# Side-chain changes in a minibinder against a MarR-family regulator

The target is an EPS-associated transcriptional regulator of the MarR family from Sphingomonadales, possibly just one domain of it.

Target sequence: MVSDKIAQQRDDVHFRVLRLLEARPDASQREIAEELGVSLGAINFCVKALIDKGHIKLANFKASKNKLGYVYVLTPEGIGHRAQLAAGFIKRKMAEFEAIQAELEQLRGEFDEDQAGLARE

Its site combines a helical surface with neighboring strands and loops. The binder is a helical minibinder of 88 residues.

Starting binder sequence: SLERMVEEAQRIIDELEKTDEDLAQRYAFYALQFVDAVPGRDGRPDFEYAREAVRSMRRLLVEDGGHDEAVETLDRILEELAEEEAAQ

At the start, the binder's second helix does most of the work, reaching from the target's Q29 and R30, across a greasy patch of V47, I51 and L58, to L68 and Y70. The first helix also meets the target's L68 and Y70, and the third meets its L40 and N44.

Every structure and effect here is computed, by comparing predicted interfaces, and nothing is measured. Each variant changes binder residues in the best design so far and is carried forward only if it ranks higher.

## Q33V/V35N

How should Q33V/V35N rank against the starting design? Below it, in predicted binding. On the binder's second helix, Q33 hydrogen-bonds to the target's N44, while V35 rests against the target's K67 and L68. Valine cannot make that side-chain bond and only grazes N44, and the polar N35 finds no steady partner. Either loss could explain the decline.

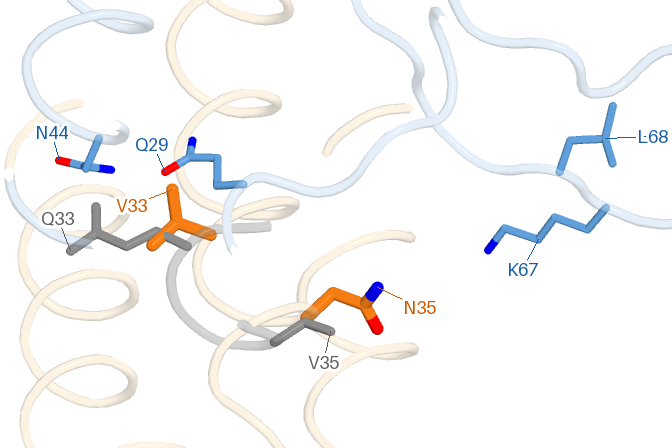
Q33V/V35N beside the target's Q29, N44, K67 and L68, with old side chains in gray, new ones in orange and target residues in blue. The close-ups each come from a single predicted structure, whose polar contacts are dashed; the text follows the consensus of the predictions, so the two can differ.

## E17H/D36L

Would E17H/D36L be worth keeping? No, predicted binding falls sharply, and the binder cannot be placed reliably. E17, on the first helix, hydrogen-bonds to the target's N60 and Y70. D36, on the second, bonds to the backbone of the target's Q29 and R30. Histidine alters the first arrangement and leucine has no polar group for the second, but their effects cannot be separated.

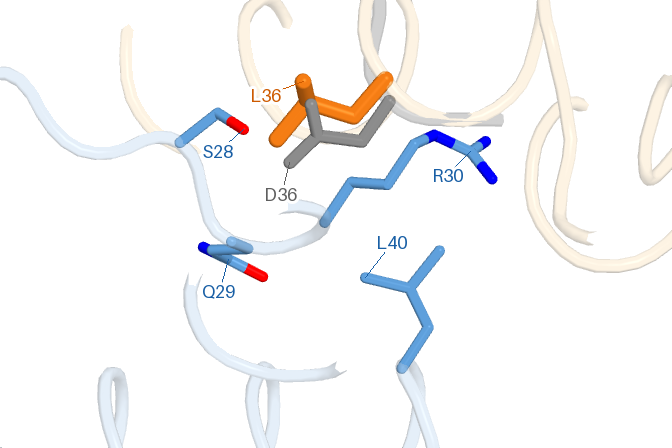
D36L, laid onto the earlier pose, with the target's S28, Q29, R30 and L40.

## I13M/L32R

Would I13M/L32R make the binder worse or better? Much worse, by prediction, with no trustworthy binding arrangement. Binder I13 and L32 lie on different helices, and both lean on the target's L68. Methionine is more flexible than isoleucine, and arginine brings a charge into a nonpolar contact. Disturbing both together may be too much, though neither can be blamed alone.

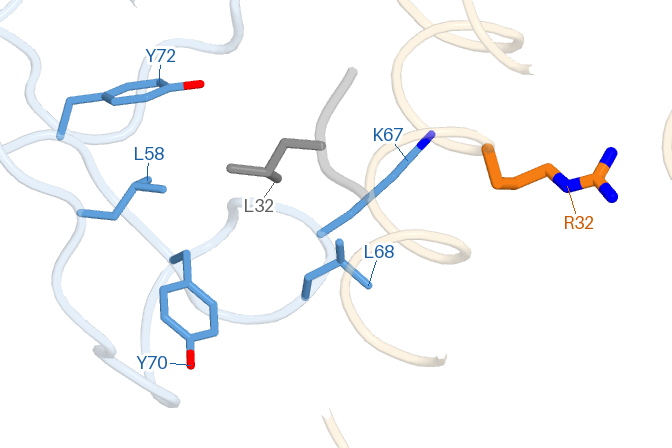
L32R, laid onto the earlier pose, with the target's L58, K67, L68, Y70 and Y72.

## Q10L

Is Q10L favorable or unfavorable? Unfavorable for predicted binding. Leucine, on the binder's first helix, touches the target's L68 just as glutamine does. Elsewhere, binder V35 leaves the target's K67, and binder D36 loses its bond to the target's R30 backbone. The contacts give no clear local cause, but a greasier side chain brings no apparent benefit here.

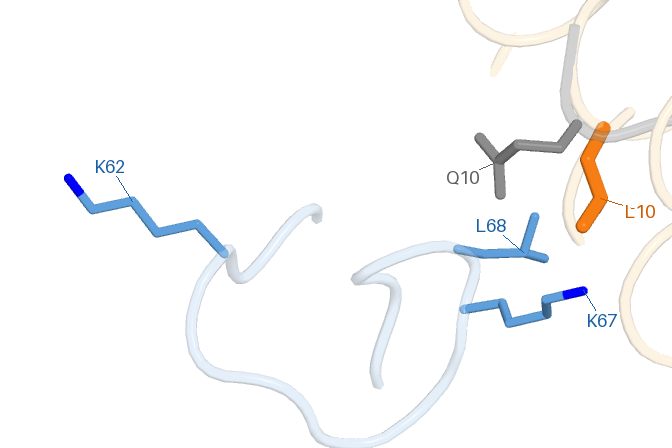
Q10L with the target's K62, K67 and L68.

## Y30F

What is the net effect of Y30F? Essentially none on predicted binding, so it is not kept. Binder Y30, on the second helix, lies against the target's K48. Phenylalanine lacks the hydroxyl and holds no steady contact, and binder V35 again leaves the target's K67. Neither contact seems to matter much.

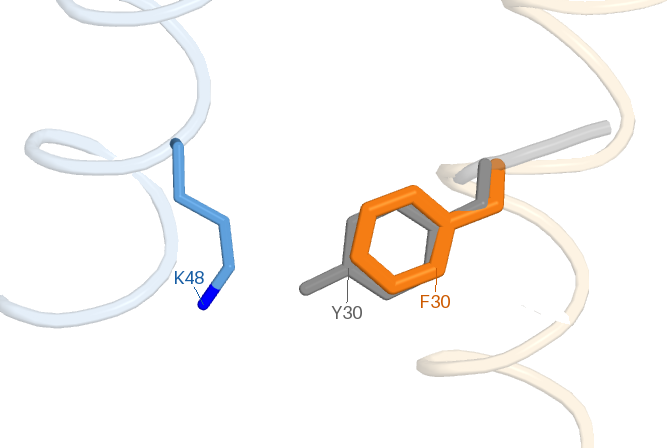
Y30F with the target's K48.

## Q25V/A31I

Would ordering Q25V/A31I give us a better binder? No, we should expect an equivalent one. Both positions lie on the second helix and initially just brush the target. V25 settles against the target's L58, a suitable nonpolar partner, but I31 has no steady contact and binder I13 leaves the target's L68. Small gains and losses may cancel.

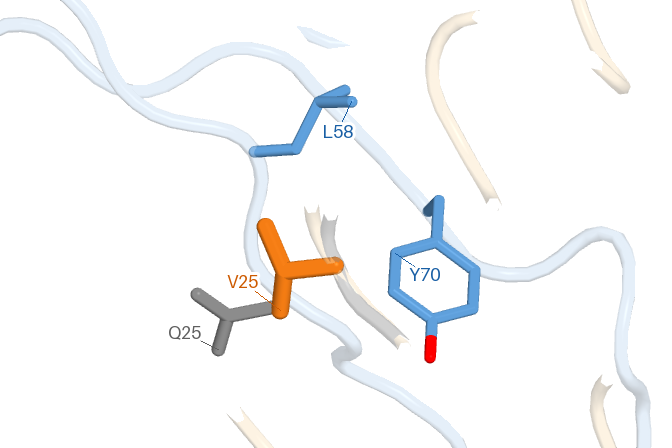
Q25V with the target's L58 and Y70.

## D36K/Y49F

Where should D36K/Y49F rank? Below the best design so far, in predicted binding. Lysine reverses the charge beside the target's positive R30 and gives up D36's backbone bonds. On the third helix, F49 lacks the hydroxyl with which Y49 bonds to the target's N44, and it leaves the target's L40 too. The binder shifts, gaining a salt bridge from its R26 to the target's D52 but losing the bonds made by its E17.

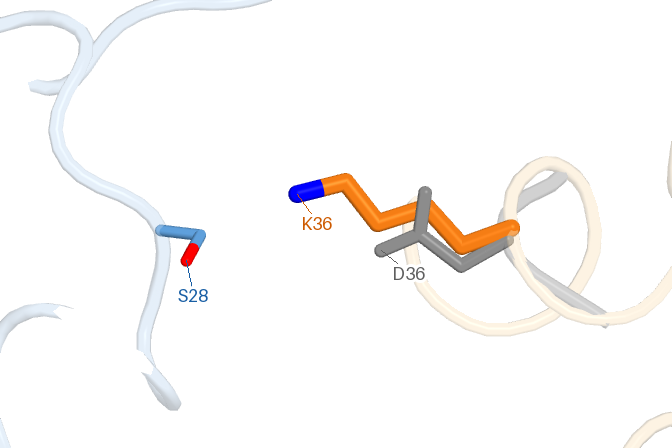
D36K with the target's S28, the old binder laid onto the new pose.

## F29Y/Y49N

If we adopted F29Y/Y49N, would it earn its place? No, predicted binding drops steeply and the placement becomes uncertain. Binder F29 sits among the target's V47, K48, I51 and L58, a largely nonpolar setting where an added hydroxyl may lack a partner. Asparagine at binder position 49 is probably too short to replace tyrosine at the target's L40 and N44. Either could be responsible.

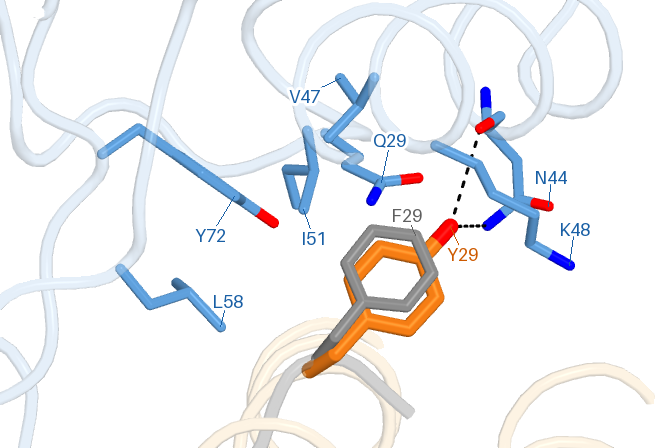
F29Y with the target's N44, V47, K48, I51 and L58.

## Q10M/A28S

Does Q10M/A28S leave the binder worse or better? Far worse in the prediction, which finds no dependable docking. Methionine removes the polar tip of binder Q10, beside the target's L68. Serine makes binder A28, which faces the target's Y70, more polar and less helix-friendly. The pair does not tell us which matters more.

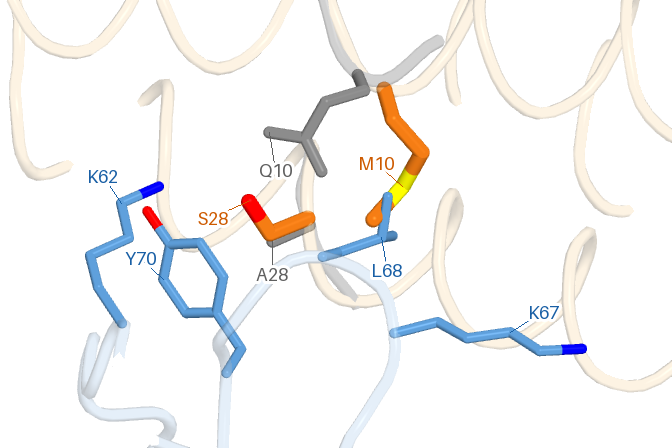
Q10M/A28S, laid onto the earlier pose, with the target's K62, K67, L68 and Y70.

## D14N

Is D14N favorable or unfavorable? Neither, as it looks neutral in the prediction. This first-helix position has no steady target contact as aspartate or asparagine, so its charge appears to contribute little.

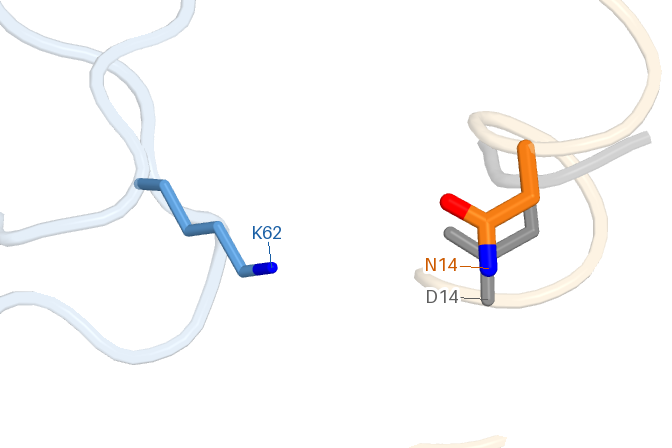
D14N with the target's K62.

## G40I

What does G40I do to binding overall? The predicted effect is about nil. Binder G40 lies in a loop without a lasting target contact, and the much bulkier isoleucine finds none either.

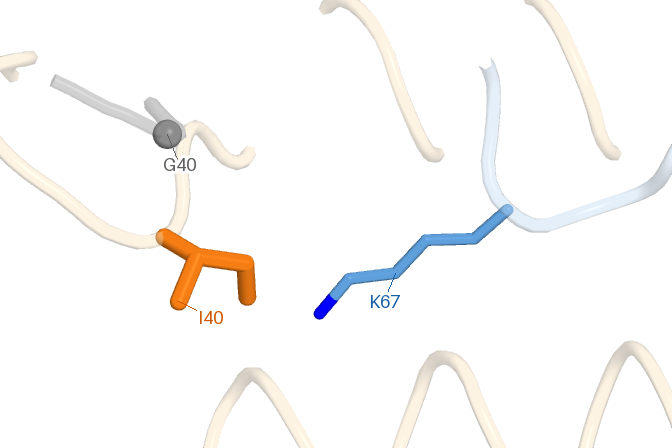
G40I with the target's K67.

## D14E

Would D14E be a better binder to order? No, it is predicted to be about as good. Glutamate keeps the charge and extends the reach, yet still engages nothing steadily on the target. Like D14N and G40I, it is left behind.

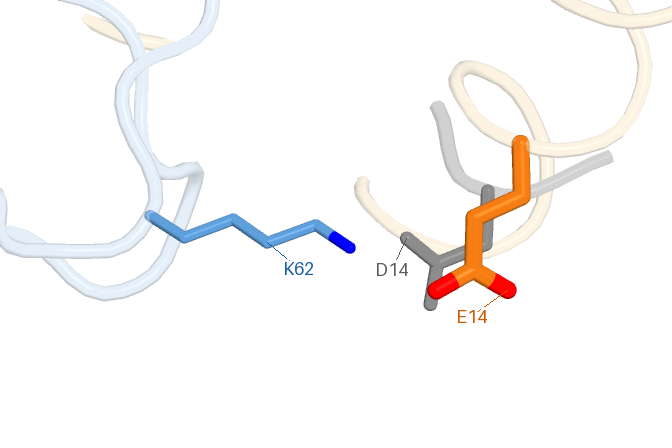
D14E with the target's K62.

## Q33R/D36I

How should Q33R/D36I rank? Far below the best design so far, still the starting one, with no credible predicted complex. Arginine replaces the binder's neutral partner for the target's N44 with a longer, charged group. Isoleucine removes the carboxylate beside the target's Q29 and R30. The second helix may depend on this polar region, though the blame cannot be divided.

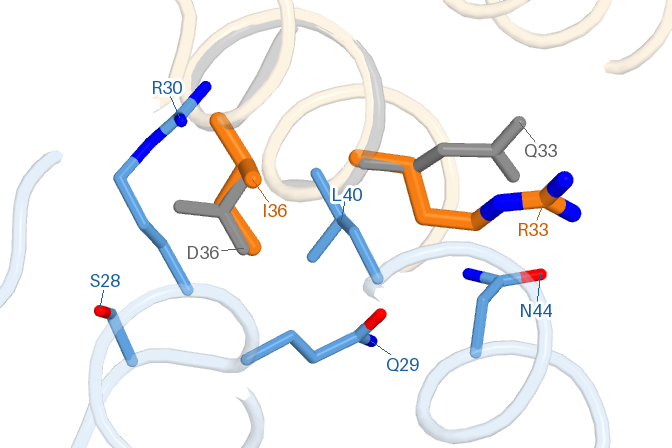
Q33R/D36I, laid onto the earlier pose, with the target's Q29, R30, L40 and N44.

## A28V

Would A28V be worth keeping? Yes, predicted binding improves, and this becomes the best design so far. Alanine reaches only the target's Y70, whereas valine also reaches its L58, plausibly filling spare room between them. Binder Q25 and L32 now meet L58 too, with Q25 bonding to its backbone. These gains apparently outweigh binder F29 leaving L58 and binder E17 losing its bond to the target's N60.

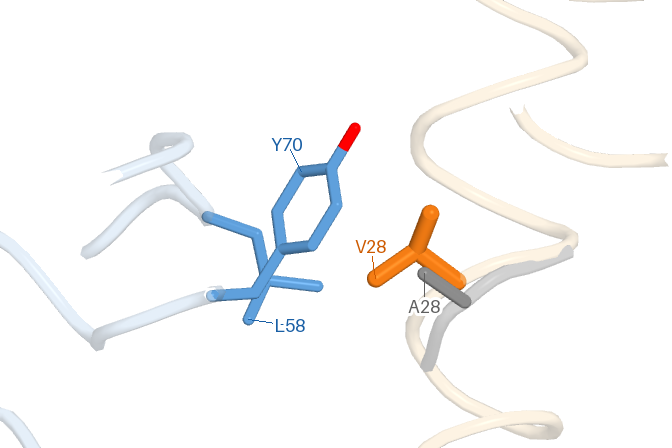
A28V with the target's L58 and Y70.

## Q10H/L32R

Would Q10H/L32R make this design worse or better? Better, by prediction, and both changes are carried forward. H10 keeps the contact with the target's L68 and adds a hydrogen bond to its backbone. R32 trades leucine's nonpolar contacts for bonds to the backbone of the target's D26, A27 and Y70, a salt bridge with D26, and contact with N66 and Y72. Arginine's long, donor-rich side chain suits backbone carbonyls.

The gain comes even though binder D36 loses its polar links to the target's S28 and R30, and neither change can claim it alone. Recall that L32R fared badly alongside I13M, before A28V was in place, so its setting seems to matter.

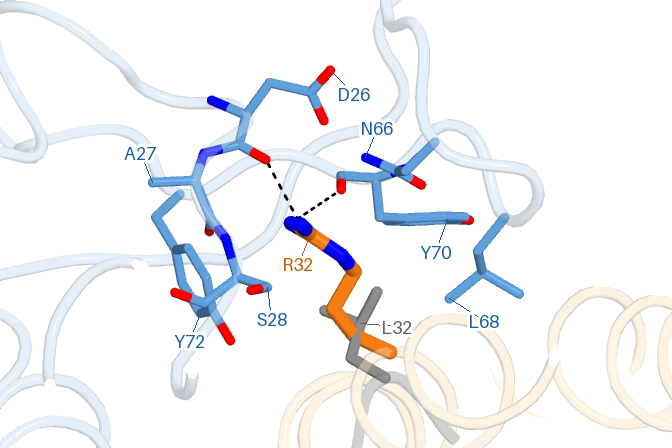
L32R with the target's D26, A27, N66, Y70 and Y72.

## V28T/Y30S

Is V28T/Y30S favorable or unfavorable? Favorable for predicted binding, and the pair joins the best design so far. Threonine has valine's branched shape and keeps contact with the target's L58 and Y70. Serine gives up the hydrogen bond that binder Y30 has by now formed with the target's K48. Binder Y49 gains a bond to the target's Q29, while binder E17 loses its bond to the target's Y70. These contacts do not clearly explain the improvement.

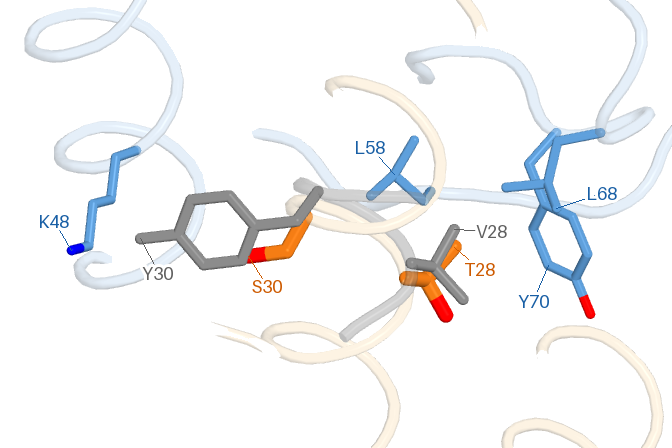
V28T/Y30S with the target's K48, L58, L68 and Y70.

## F29V/R32E

What is the net effect of F29V/R32E? A large predicted loss. V29 still touches the target's V47, K48 and I51, but with a much smaller side chain. E32 cannot donate arginine's bonds to backbone carbonyls, brings negative charge toward the target's D26, and only skims the surface. Binder H10 also loses its bond to the target's L68. Both changes plausibly contribute.

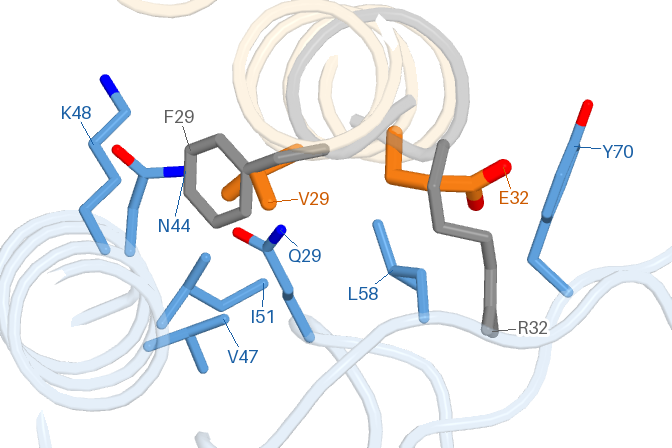
F29V/R32E with the target's Q29, N44, V47, K48, I51 and Y70.

## A31G/R32Q

Would ordering A31G/R32Q give us a better binder? No, we should expect a much worse one, with no convincing placement. Glycine removes the methyl group that now touches the target's L68 and may loosen the second helix. Glutamine is shorter than arginine and uncharged, so it probably cannot span the target's D26, A27 and Y70 backbone in the same way.

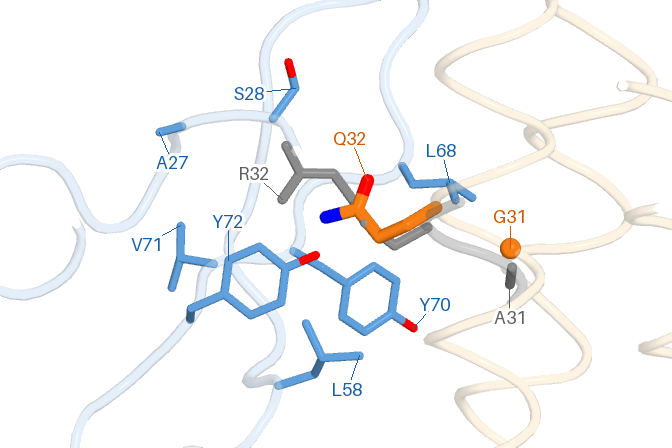
A31G/R32Q with the target's A27, L68, Y70 and Y72.

## A31V/Y49F

Where should A31V/Y49F rank? Far below the best design so far in predicted binding, and its position on the target is unresolved. Valine may crowd the target's L68, although isoleucine at this position was tolerated alongside Q25V in the starting design. Phenylalanine cannot make Y49's bonds to the target's Q29 and N44. That loss is a likely contributor, but Y49 is never changed alone.

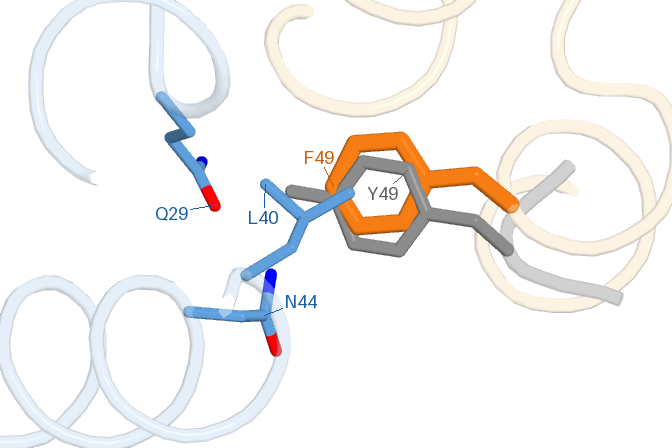
Y49F with the target's Q29, L40 and N44.

## What this target wants from a binder

The best design overall carries Q10H/A28T/Y30S/L32R. It ranks far above the start in predicted binding, and its modeled interface is confident.

Final binder sequence: SLERMVEEAHRIIDELEKTDEDLAQRYTFSARQFVDAVPGRDGRPDFEYAREAVRSMRRLLVEDGGHDEAVETLDRILEELAEEEAAQ

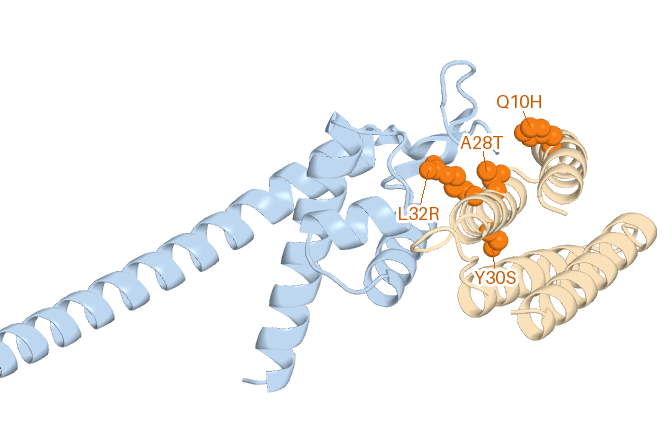
The whole final complex, with the target in pale blue, the binder in pale orange and side chains that differ from the start as orange spheres.

The predictions favor an interface carried by the binder's second helix. Position 28 suits a small branched side chain, valine or threonine, against the target's L58 and Y70. Beside it, phenylalanine at 29 covers the target's V47, K48 and I51, and alanine at 31 meets its L68.

Around this center, the predictions favor polar groups with specific partners. Arginine at 32 reaches the target's backbone at D26, A27 and Y70, and histidine at 10 reaches it at L68, a benefit seen only with both present. Glutamine at 33 and tyrosine at 49 bond to the target's N44. Charge pairs from binder R26 to target D52, and from binder D46 to target R30, appear in the final model but go untested.

The predictions argue against leucine at 10 and, less directly, against shortening R32, reversing its charge, or replacing F29, Q33, D36 or Y49. Those latter warnings all rest on paired changes, and D36 ends up merely touching the target's S28. Binder positions 14 and 40 offer no predicted gain with the residues tried, and position 30 does not appear to need a ring.